Researcher: The target is an MmcQ-like protein from Rhodanobacteraceae.

Target sequence: MTSKQAHGLTAIQLDALCGKWPGVTRDIKWGADLVFSVGGKMFAVTPSDGSEGGRLSCKVADERFLELTDQPGVIPAPYMARAHWISITEPRRFSTAELEMFILDAYILVRAKLTKKLQAQLGELPTWKAKK

Starting minibinder: SLLEKRIYLLFHSLSDTVEESAKENPEIAAKSLKILAEIKVLSEKYKAEGGTDRKILREILSKFEQVVKYYPEYREDLEHIIRAAQ

Co-folded model of the target and the binder:
């Protein structure tokens, strides 16, 4: 029975969520991390083997950074805190839907920083809807 | 490697800051972006040669120092990477 999830998104779940969004590429970097990018700029990073409890690092909105990093299991992302990235070190504290929304928001934020020409080429933004 | 991850993360965070600063300091931003482009090429070479060539690594770190001179808020991050590289 999987009606309640207590751990982070798997690589398969992440790929199913965002792998076909416009302009998304994925790559294994440093021999260890699965990195999702849009237009050559990364928006989400997780261990490729699901280690560290499925730790998830991603871009967040500037105005949410302090509130999010005050929560247990969420820290400023090392080396990326000034870019307002968080690292969710205990993803089990969030529902699957909440983690998916973090990923969608990160994609939207990073895509918005691409050139206007590239943004236009990518077309409409994806939407997220709760699966029931 | 962990060192390559730290270099990549610093590179992207610093690049974003430099790009955003171009409206206020276009000459410094342009100079810094040129150096960052050189760091990207060196980082790809470093990865391609197995992540163990200390001459390439020293050159990467030296070029980061050139950029960080203009963006001193990144000095602590760079020093952490330098210590990790020893």
């Amino acid at each position: 029975m999987t009606s309640k999830q207590a751990h982070g998104l798997t690589a398969i779940q992440l790929d199913a969520l965002c792998g076909k969004w416009p302009g998304v590429t994925r790559d294994i970097k440093w021999g260890a991390d699965l990195v999702f990018s849009v237009g050559g700029k990364m928006f989400a990073v997780t261990p490729s083997d699901g280690s560290e409890g499925g730790r998830l690092s991603c871009k967040v909105a500037d105005e949410r950074f302090l509130e999010l990093t005050d929560q247990p299991g969420v820290i400023p992302a090392p080396y990326m805190a000034r870019a307002h990235w968080i690292s969710i070190t205990e993803p089990r504290r969030f529902s699957t839907a909440e983690l998916e929304m973090f990923i969608l928001d990160a994609y939207i934020l990073v895509r918005a920083k691409l050139t206007k020409k590239l943004q236009a080429q990518l077309g409409e933004l994806p939407t997220w809807k709760a699966k029931k | 490697s962990l060192l390559e991850k730290r270099i990549y993360l610093l590179f992207h965070s610093l690049s974003d800051t430099v790009e955003e600063s171009a409206k206020e300091n276009p000459e410094i931003a342009a100079k810094s972006l040129k150096i960052l482009a050189e760091i990207k090429v060196l980082s790809e070479k470093y990865k391609a040669e197995g992540g163990t060539d200390r001459k390439i690594l020293r050159e990467i770190l030296s070029k980061f120092e050139q950029v960080v001179k203009y963006y001193p808020e990144y000095r602590e991050d760079l020093e952490h990477i330098i210590r990790a590289a020893q």

Modeller: All structures and binding effects discussed here are computed rather than measured.

Researcher: What happens with glutamine in place of Leu9 and proline in place of Asp77 on the binder?

Modeller: The pair is predicted to destabilize the complex. Leu9 lies against target Met42, Tyr79 and Met80, and Asp77 also meets Tyr79. The variant has no reliable placement. A polar group in a greasy patch or a proline within a helix could each be responsible. The starting design stays the parent.

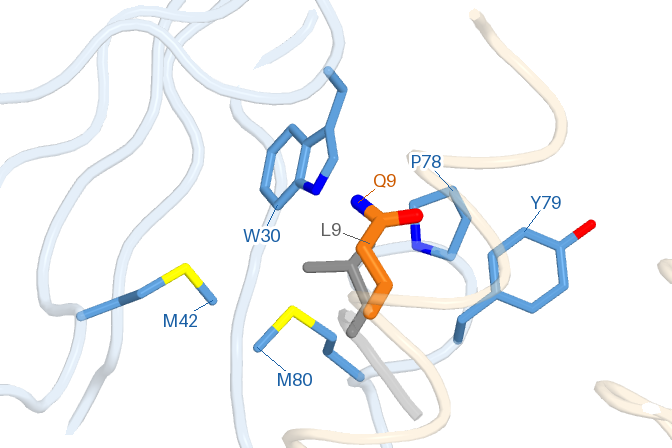
Glutamine in place of Leu9, with the old side chain gray, the new one orange and target residues, including Met42, Tyr79 and Met80, blue. Only one of the repeated predictions is pictured each time, with dashes for its possible hydrogen bonds; the discussion ignores those that don't recur across predictions.

Researcher: What about valine in place of Thr17?

Modeller: The modelled interface improves. Thr17, on the binder's first helix, has no steady partner, whereas valine rests against target Arg82. Trading a hydroxyl for a methyl probably suits the arginine's hydrocarbon stem. Binder His80 stops packing against target Tyr79, but this design becomes the parent.

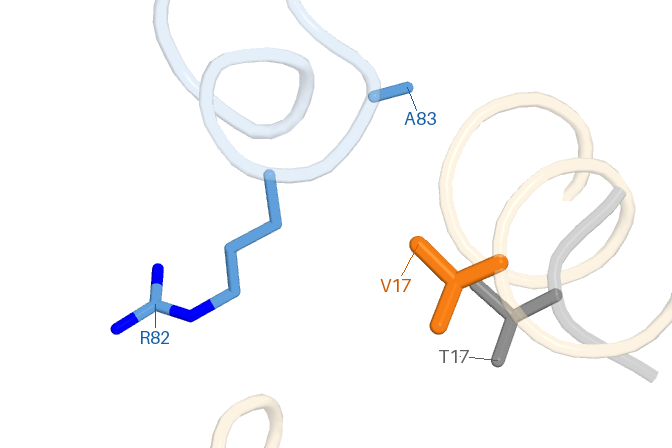
Valine in place of Thr17, beside target Arg82 and Ala83.

Researcher: And aspartate in place of Ser13?

Modeller: The predicted effect is negative. Serine hydrogen-bonds to the backbone of target Tyr79 and touches Met80, while aspartate only grazes that loop, suggesting a poor fit for a larger, charged group. Binder Arg6 and Asp77 gain polar contacts, but Val17, Glu73 and Asp77 lose packing.

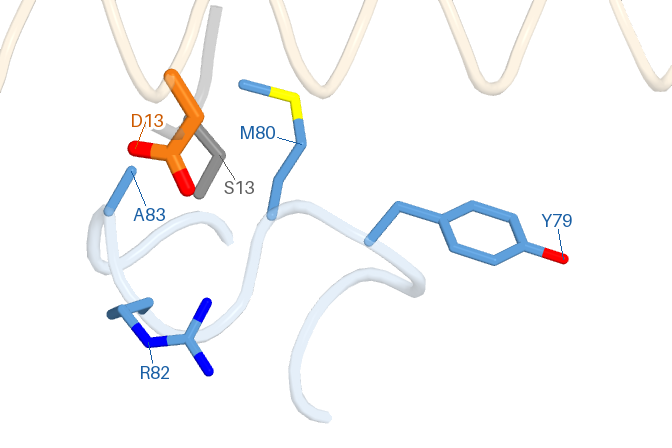
Aspartate in place of Ser13, with target Tyr79, Met80, Arg82 and Ala83.

Researcher: How does arginine in place of Glu20 fare with threonine in place of Ile81?

Modeller: It is a far poorer predicted binder, with no dependable pose. Glu20 forms a salt bridge with target Lys113, which arginine would probably repel. Threonine also offers less nonpolar surface where Ile81, on the fourth helix, meets target Tyr79. Their effects cannot be separated.

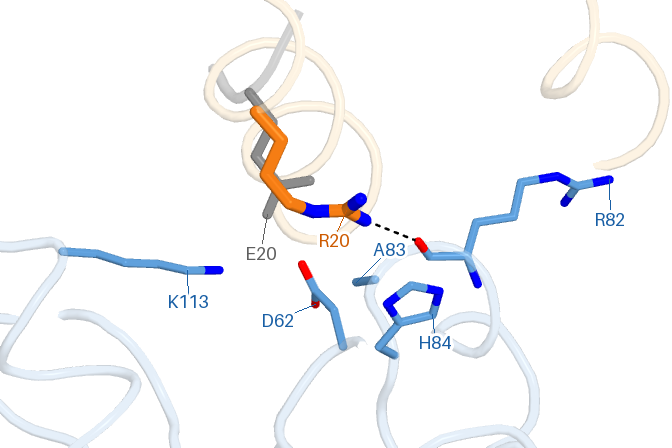
Arginine in place of Glu20, with target Asp62, Arg82 and Lys113.

Researcher: What does phenylalanine in place of Leu9 do?

Modeller: It is predicted to be tolerated, without a gain. The ring keeps leucine's partners and also reaches target Trp30. Binder His12 picks up target Met80 and Trp85, while Asp16 trades target Lys41 for Lys113. There seems to be room for a larger hydrophobic group, but the parent keeps leucine.

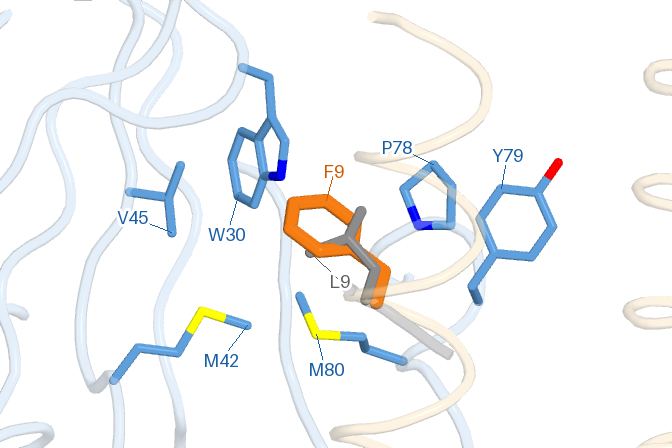
Phenylalanine in place of Leu9, among target Trp30, Met42, Tyr79 and Met80.

Researcher: And phenylalanine in place of Tyr8, with valine in place of Ile81?

Modeller: The modelled interface deteriorates. Phenylalanine retains tyrosine's contacts with target Lys29, Trp30 and Met42, but the shorter valine scarcely reaches target Tyr79. Binder His12 gains packing, and Asp16 loses its bridge to target Lys41. Looser contact with Tyr79 is a plausible cause, though neither mutation is isolated.

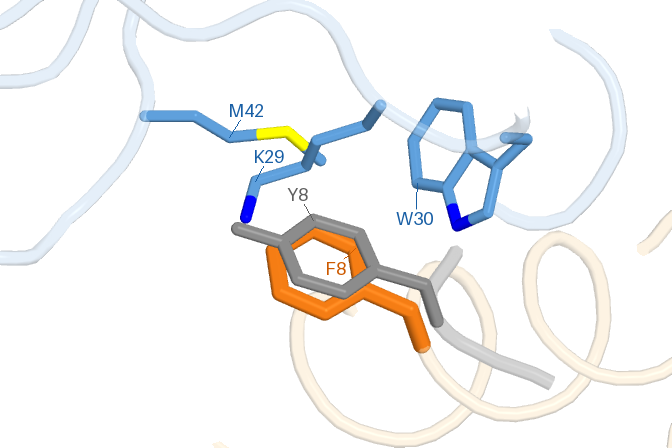
Phenylalanine in place of Tyr8, with target Lys29, Trp30 and Met42.

Researcher: What follows from lysine in place of Leu10 and serine in place of Glu20?

Modeller: This step is predicted to be severely damaging, and the binder's position becomes uncertain. Leu10 only brushes target Tyr79, while Glu20 pairs with target Lys113. Removing that acid and adding a positive charge may both be unwelcome on a surface rich in lysine and arginine.

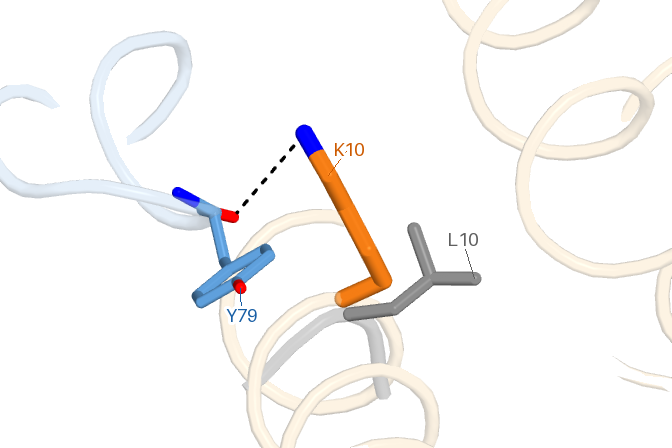
Lysine in place of Leu10, near target Tyr79.

Researcher: How about tryptophan in place of Val17 and valine in place of Asp77?

Modeller: Together they are predicted to destabilize the complex greatly. In the parent these residues touch target Arg82 and Tyr79, respectively; the variant finds no convincing arrangement. Tryptophan may be too bulky, or position 77 may need its polar side chain.

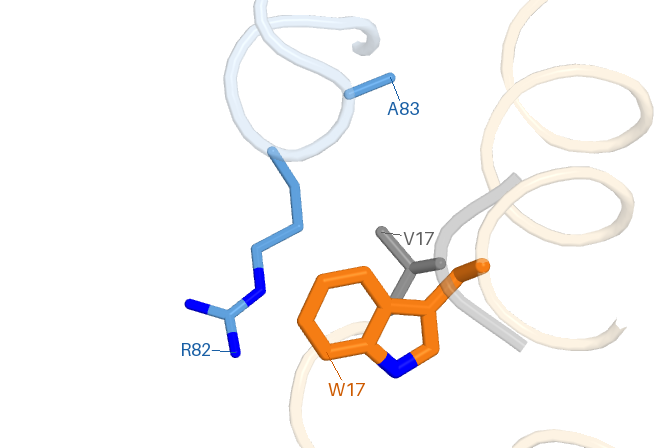
Tryptophan in place of Val17, beside target Arg82 and Ala83.

Researcher: What if phenylalanine in place of Tyr8 comes with isoleucine in place of Glu19?

Modeller: That gives a poorer predicted binder. The ring again keeps its partners, but isoleucine gives up Glu19's salt bridge to target Lys41. That loss may matter, although both steps with phenylalanine here fall behind, so the missing tyrosine hydroxyl could contribute too.

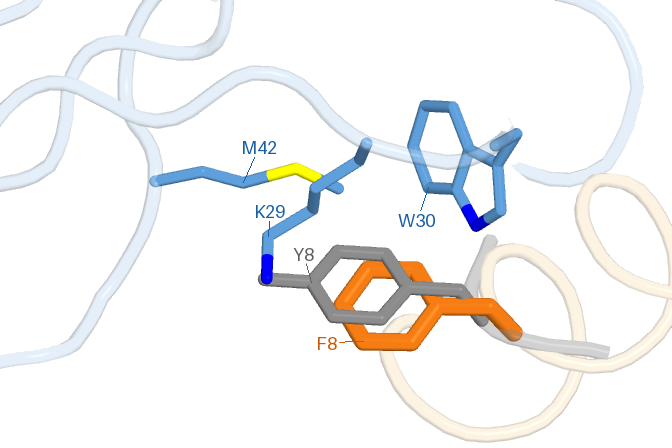
Phenylalanine in place of Tyr8, alongside target Lys29, Trp30 and Met42.

Researcher: And leucine in place of Asp77, alone?

Modeller: The predicted effect is strongly negative. Asp77 leans on target Tyr79, and with leucine the binder cannot be placed reliably. The contact does not explain this, since leucine could also lie against a ring. Aspartate's charge or small size may be what counts.

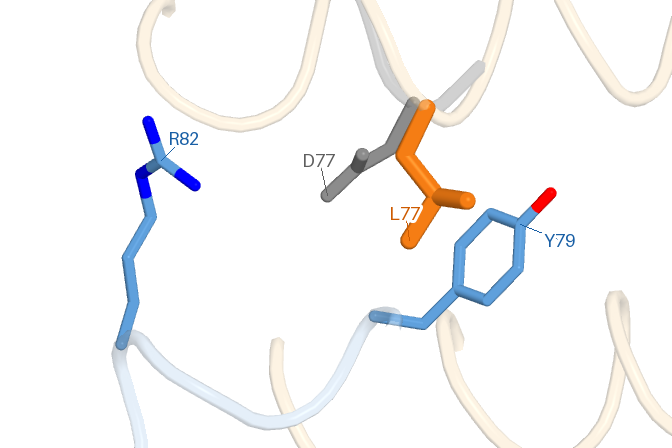
Leucine in place of Asp77, with the variant laid onto the parent's pose near target Tyr79 and Arg82.

Researcher: What does leucine in place of Lys5 do?

Modeller: The modelled interface deteriorates sharply, leaving no trustworthy pose. Lys5 both lies against target Trp30 and forms a salt bridge with target Asp33. Leucine offers hydrocarbon but no charge, which suggests that nonpolar contact alone is insufficient here.

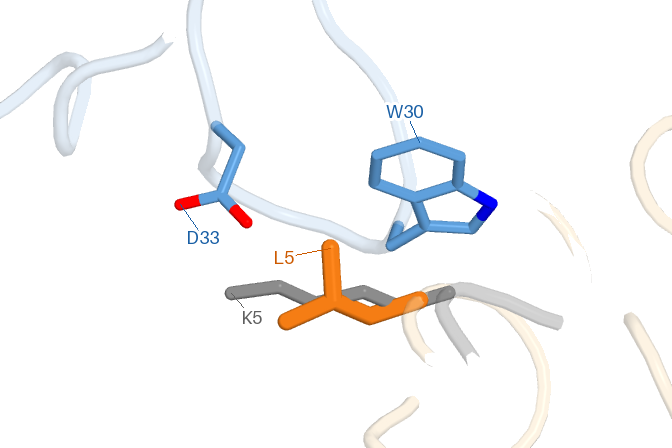
Leucine in place of Lys5, with target Trp30 and Asp33.

Researcher: What about threonine in place of Ser15 and aspartate in place of Glu20?

Modeller: The pair is predicted to stabilize the complex, and both mutations enter the parent. Position 15 has no steady target contact before or after. Asp20 keeps the bridge to target Lys113 while no longer sitting close to target Asp62, possibly easing repulsion. Binder Asp16 switches from target Lys41 to Lys59 and touches Ala83, and His12 gains target Trp85. The shorter acid is an appealing explanation, but threonine may contribute.

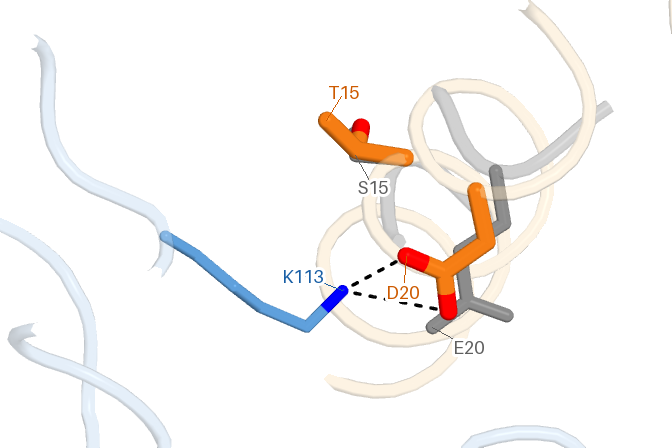
Aspartate in place of Glu20 and threonine in place of Ser15, with target Lys113.

Researcher: And tyrosine in place of Lys5, with tryptophan in place of Asp20?

Modeller: This is a much poorer predicted binder, with no well-defined position on the target. Neither aromatic residue can reproduce the parent's salt bridges, to target Asp33 and Lys113 respectively, so the first helix probably loses an anchor near each end.

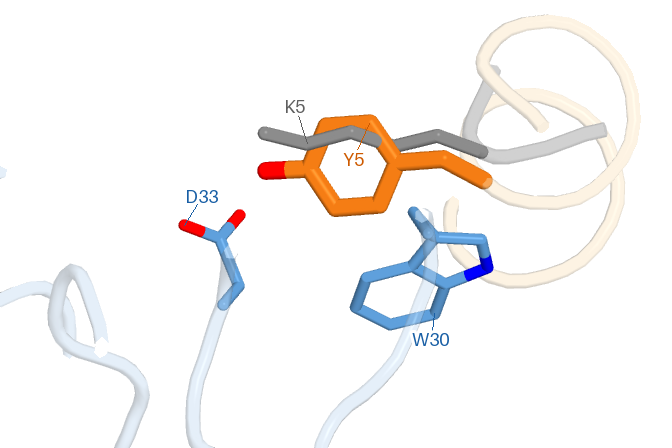
Tyrosine in place of Lys5, with target Trp30 and Asp33.

Researcher: How do proline in place of Arg6 and glutamate in place of His12 fare?

Modeller: They are predicted to be advantageous, and both are carried forward. Proline keeps arginine's contact with target Tyr79. Glu12 still touches target Met42, exchanging Trp85 for Met80. Binder Glu4 and Tyr8 gain packing against target Trp30 and Lys29, respectively. The more negative charge may suit this basic site, and proline is often easier to accommodate early in a helix, but neither mutation can take sole credit.

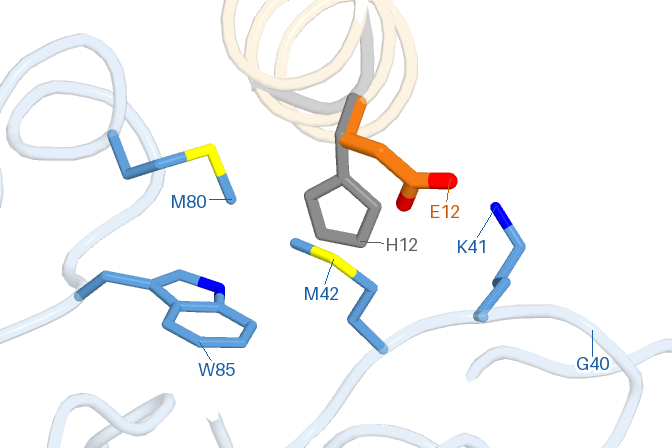
Glutamate in place of His12, with target Lys41, Met42, Met80 and Trp85.

Researcher: What happens with aspartate in place of Glu19?

Modeller: The predicted effect is neutral. The shorter acid loses the bridge to target Lys41, but binder Glu12 takes it up, which may compensate. The parent retains Glu19.

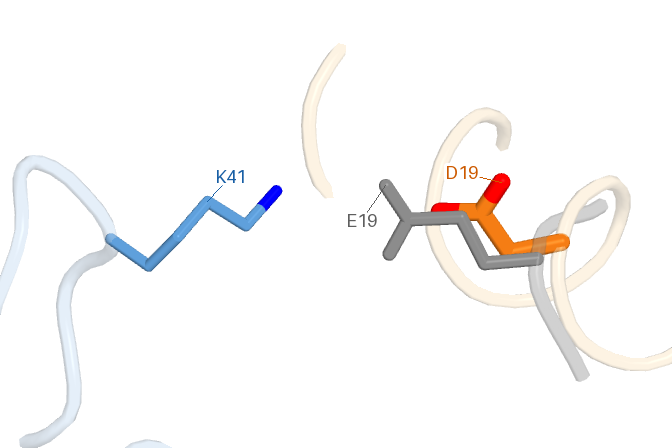
Aspartate in place of Glu19, near target Lys41.

Researcher: And leucine in place of Lys5, with tryptophan in place of Asp77?

Modeller: The combination is predicted to be highly damaging, and no credible pose emerges. It removes the charge that pairs with target Asp33 and puts a bulky ring beside target Tyr79. Both positions fare badly with single leucine mutations, so either could be responsible.

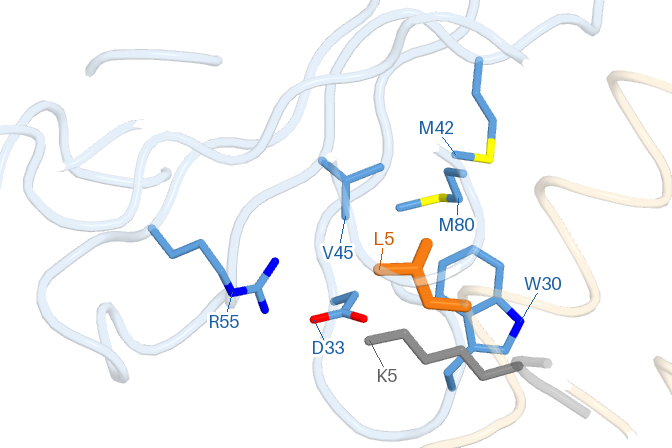
Leucine in place of Lys5, with target Trp30, Asp33, Met42 and Arg55.

Researcher: What about lysine in place of Val17?

Modeller: The modelled interface deteriorates. Valine's contact with target Arg82 disappears, and lysine finds no steady partner, perhaps because the positive charges repel. Binder Asp16 returns to target Lys41, leaving Lys59 and Ala83, and Glu12 loses target Met42.

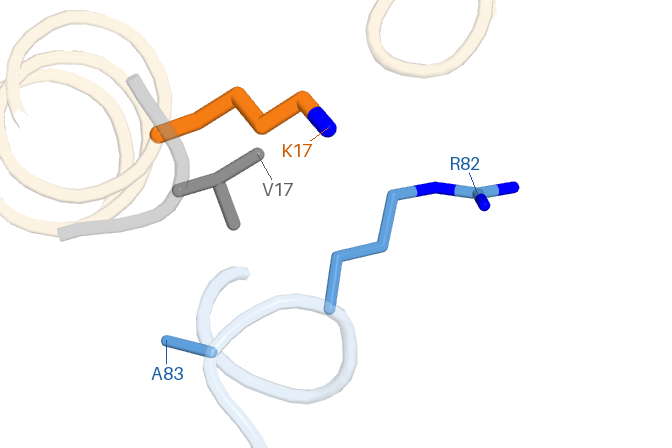
Lysine in place of Val17, beside target Arg82 and Ala83.

Researcher: What does proline in place of Lys5 do?

Modeller: It is predicted to destabilize the complex severely. Proline keeps neither the packing against target Trp30 nor the bridge to Asp33. Binder Tyr8 now touches and hydrogen-bonds to that aspartate, apparently without making up for the lysine.

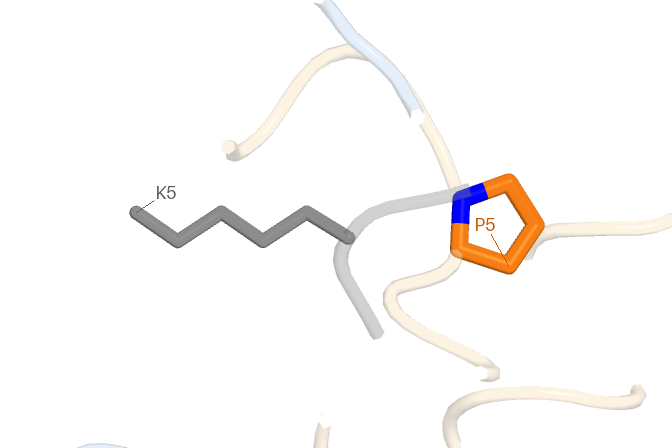
Proline in place of Lys5, with the parent laid onto the new pose and no target residue close enough to draw.

Researcher: And aspartate in place of Ser13, with asparagine in place of Ser32?

Modeller: The predicted effect is strongly negative, and the binding arrangement is unresolved. Losing serine's hydrogen bond to target Tyr79 probably hurts again. Ser32, on the second helix, has no steady target contact, so the contacts do not explain the larger setback; the parent also differs from that of the earlier Ser13 step.

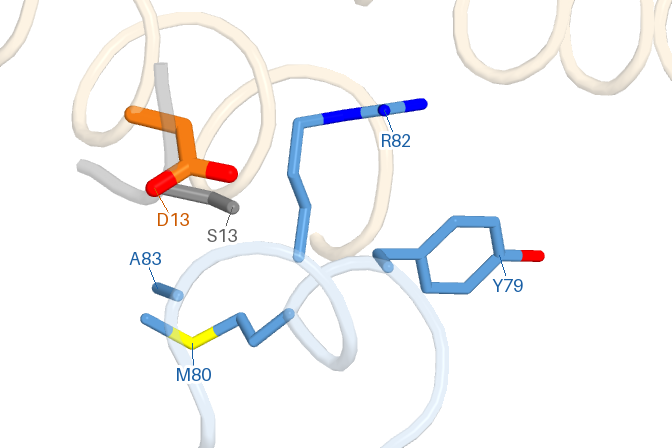
Aspartate in place of Ser13, near target Tyr79, Met80, Arg82 and Ala83.

Researcher: Which design comes out best overall?

Modeller: The one carrying Pro6, Glu12, Thr15, Val17 and Asp20. It is a far better predicted binder than the starting design, and its interface is modelled with confidence.

Final sequence: SLLEKPIYLLFESLTDVVEDSAKENPEIAAKSLKILAEIKVLSEKYKAEGGTDRKILREILSKFEQVVKYYPEYREDLEHIIRAAQ

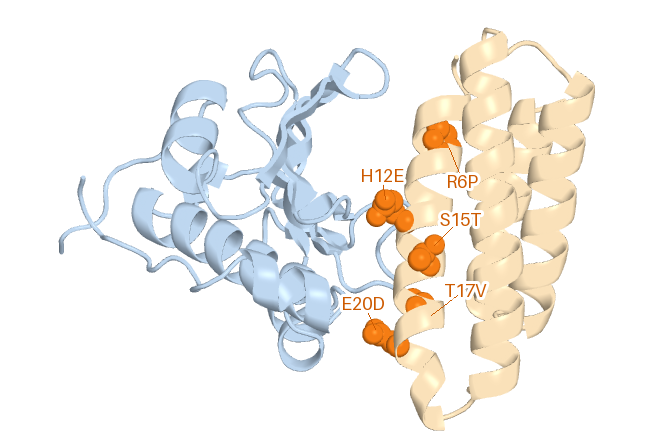
The whole final complex, with the target pale blue, the binder pale orange and side chains that differ from the start as orange spheres.

Researcher: What does this target want from a binder?

Modeller: The predictions favor a first helix with a hydrophobic centre and well-placed charges. Binder Lys5 supplies both a hydrocarbon stem for target Trp30 and a positive tip for Asp33. Binder Tyr8 and Leu9 cover the patch around target Trp30, Met42, Tyr79 and Met80, with phenylalanine tolerated at position 9. A small hydrogen-bonding serine suits position 13, against the backbone of target Tyr79, and a compact, nonpolar valine suits position 17, against target Arg82.

Acids at binder positions 16, 19 and 20 meet target Lys41, Lys59 and Lys113. Asp20 with Thr15, and Pro6 with Glu12, are supported only as pairs. On the fourth helix, the predictions favor keeping Asp77 and probably Ile81 against target Tyr79, while binder Glu73 and Tyr74 touch target Arg82 but remain untested.

They argue against replacing Lys5, making position 77 hydrophobic, or putting aspartate at 13 or lysine at 17. Removing the acid at 19 or 20 also looks unfavorable, though that evidence comes only from paired mutations.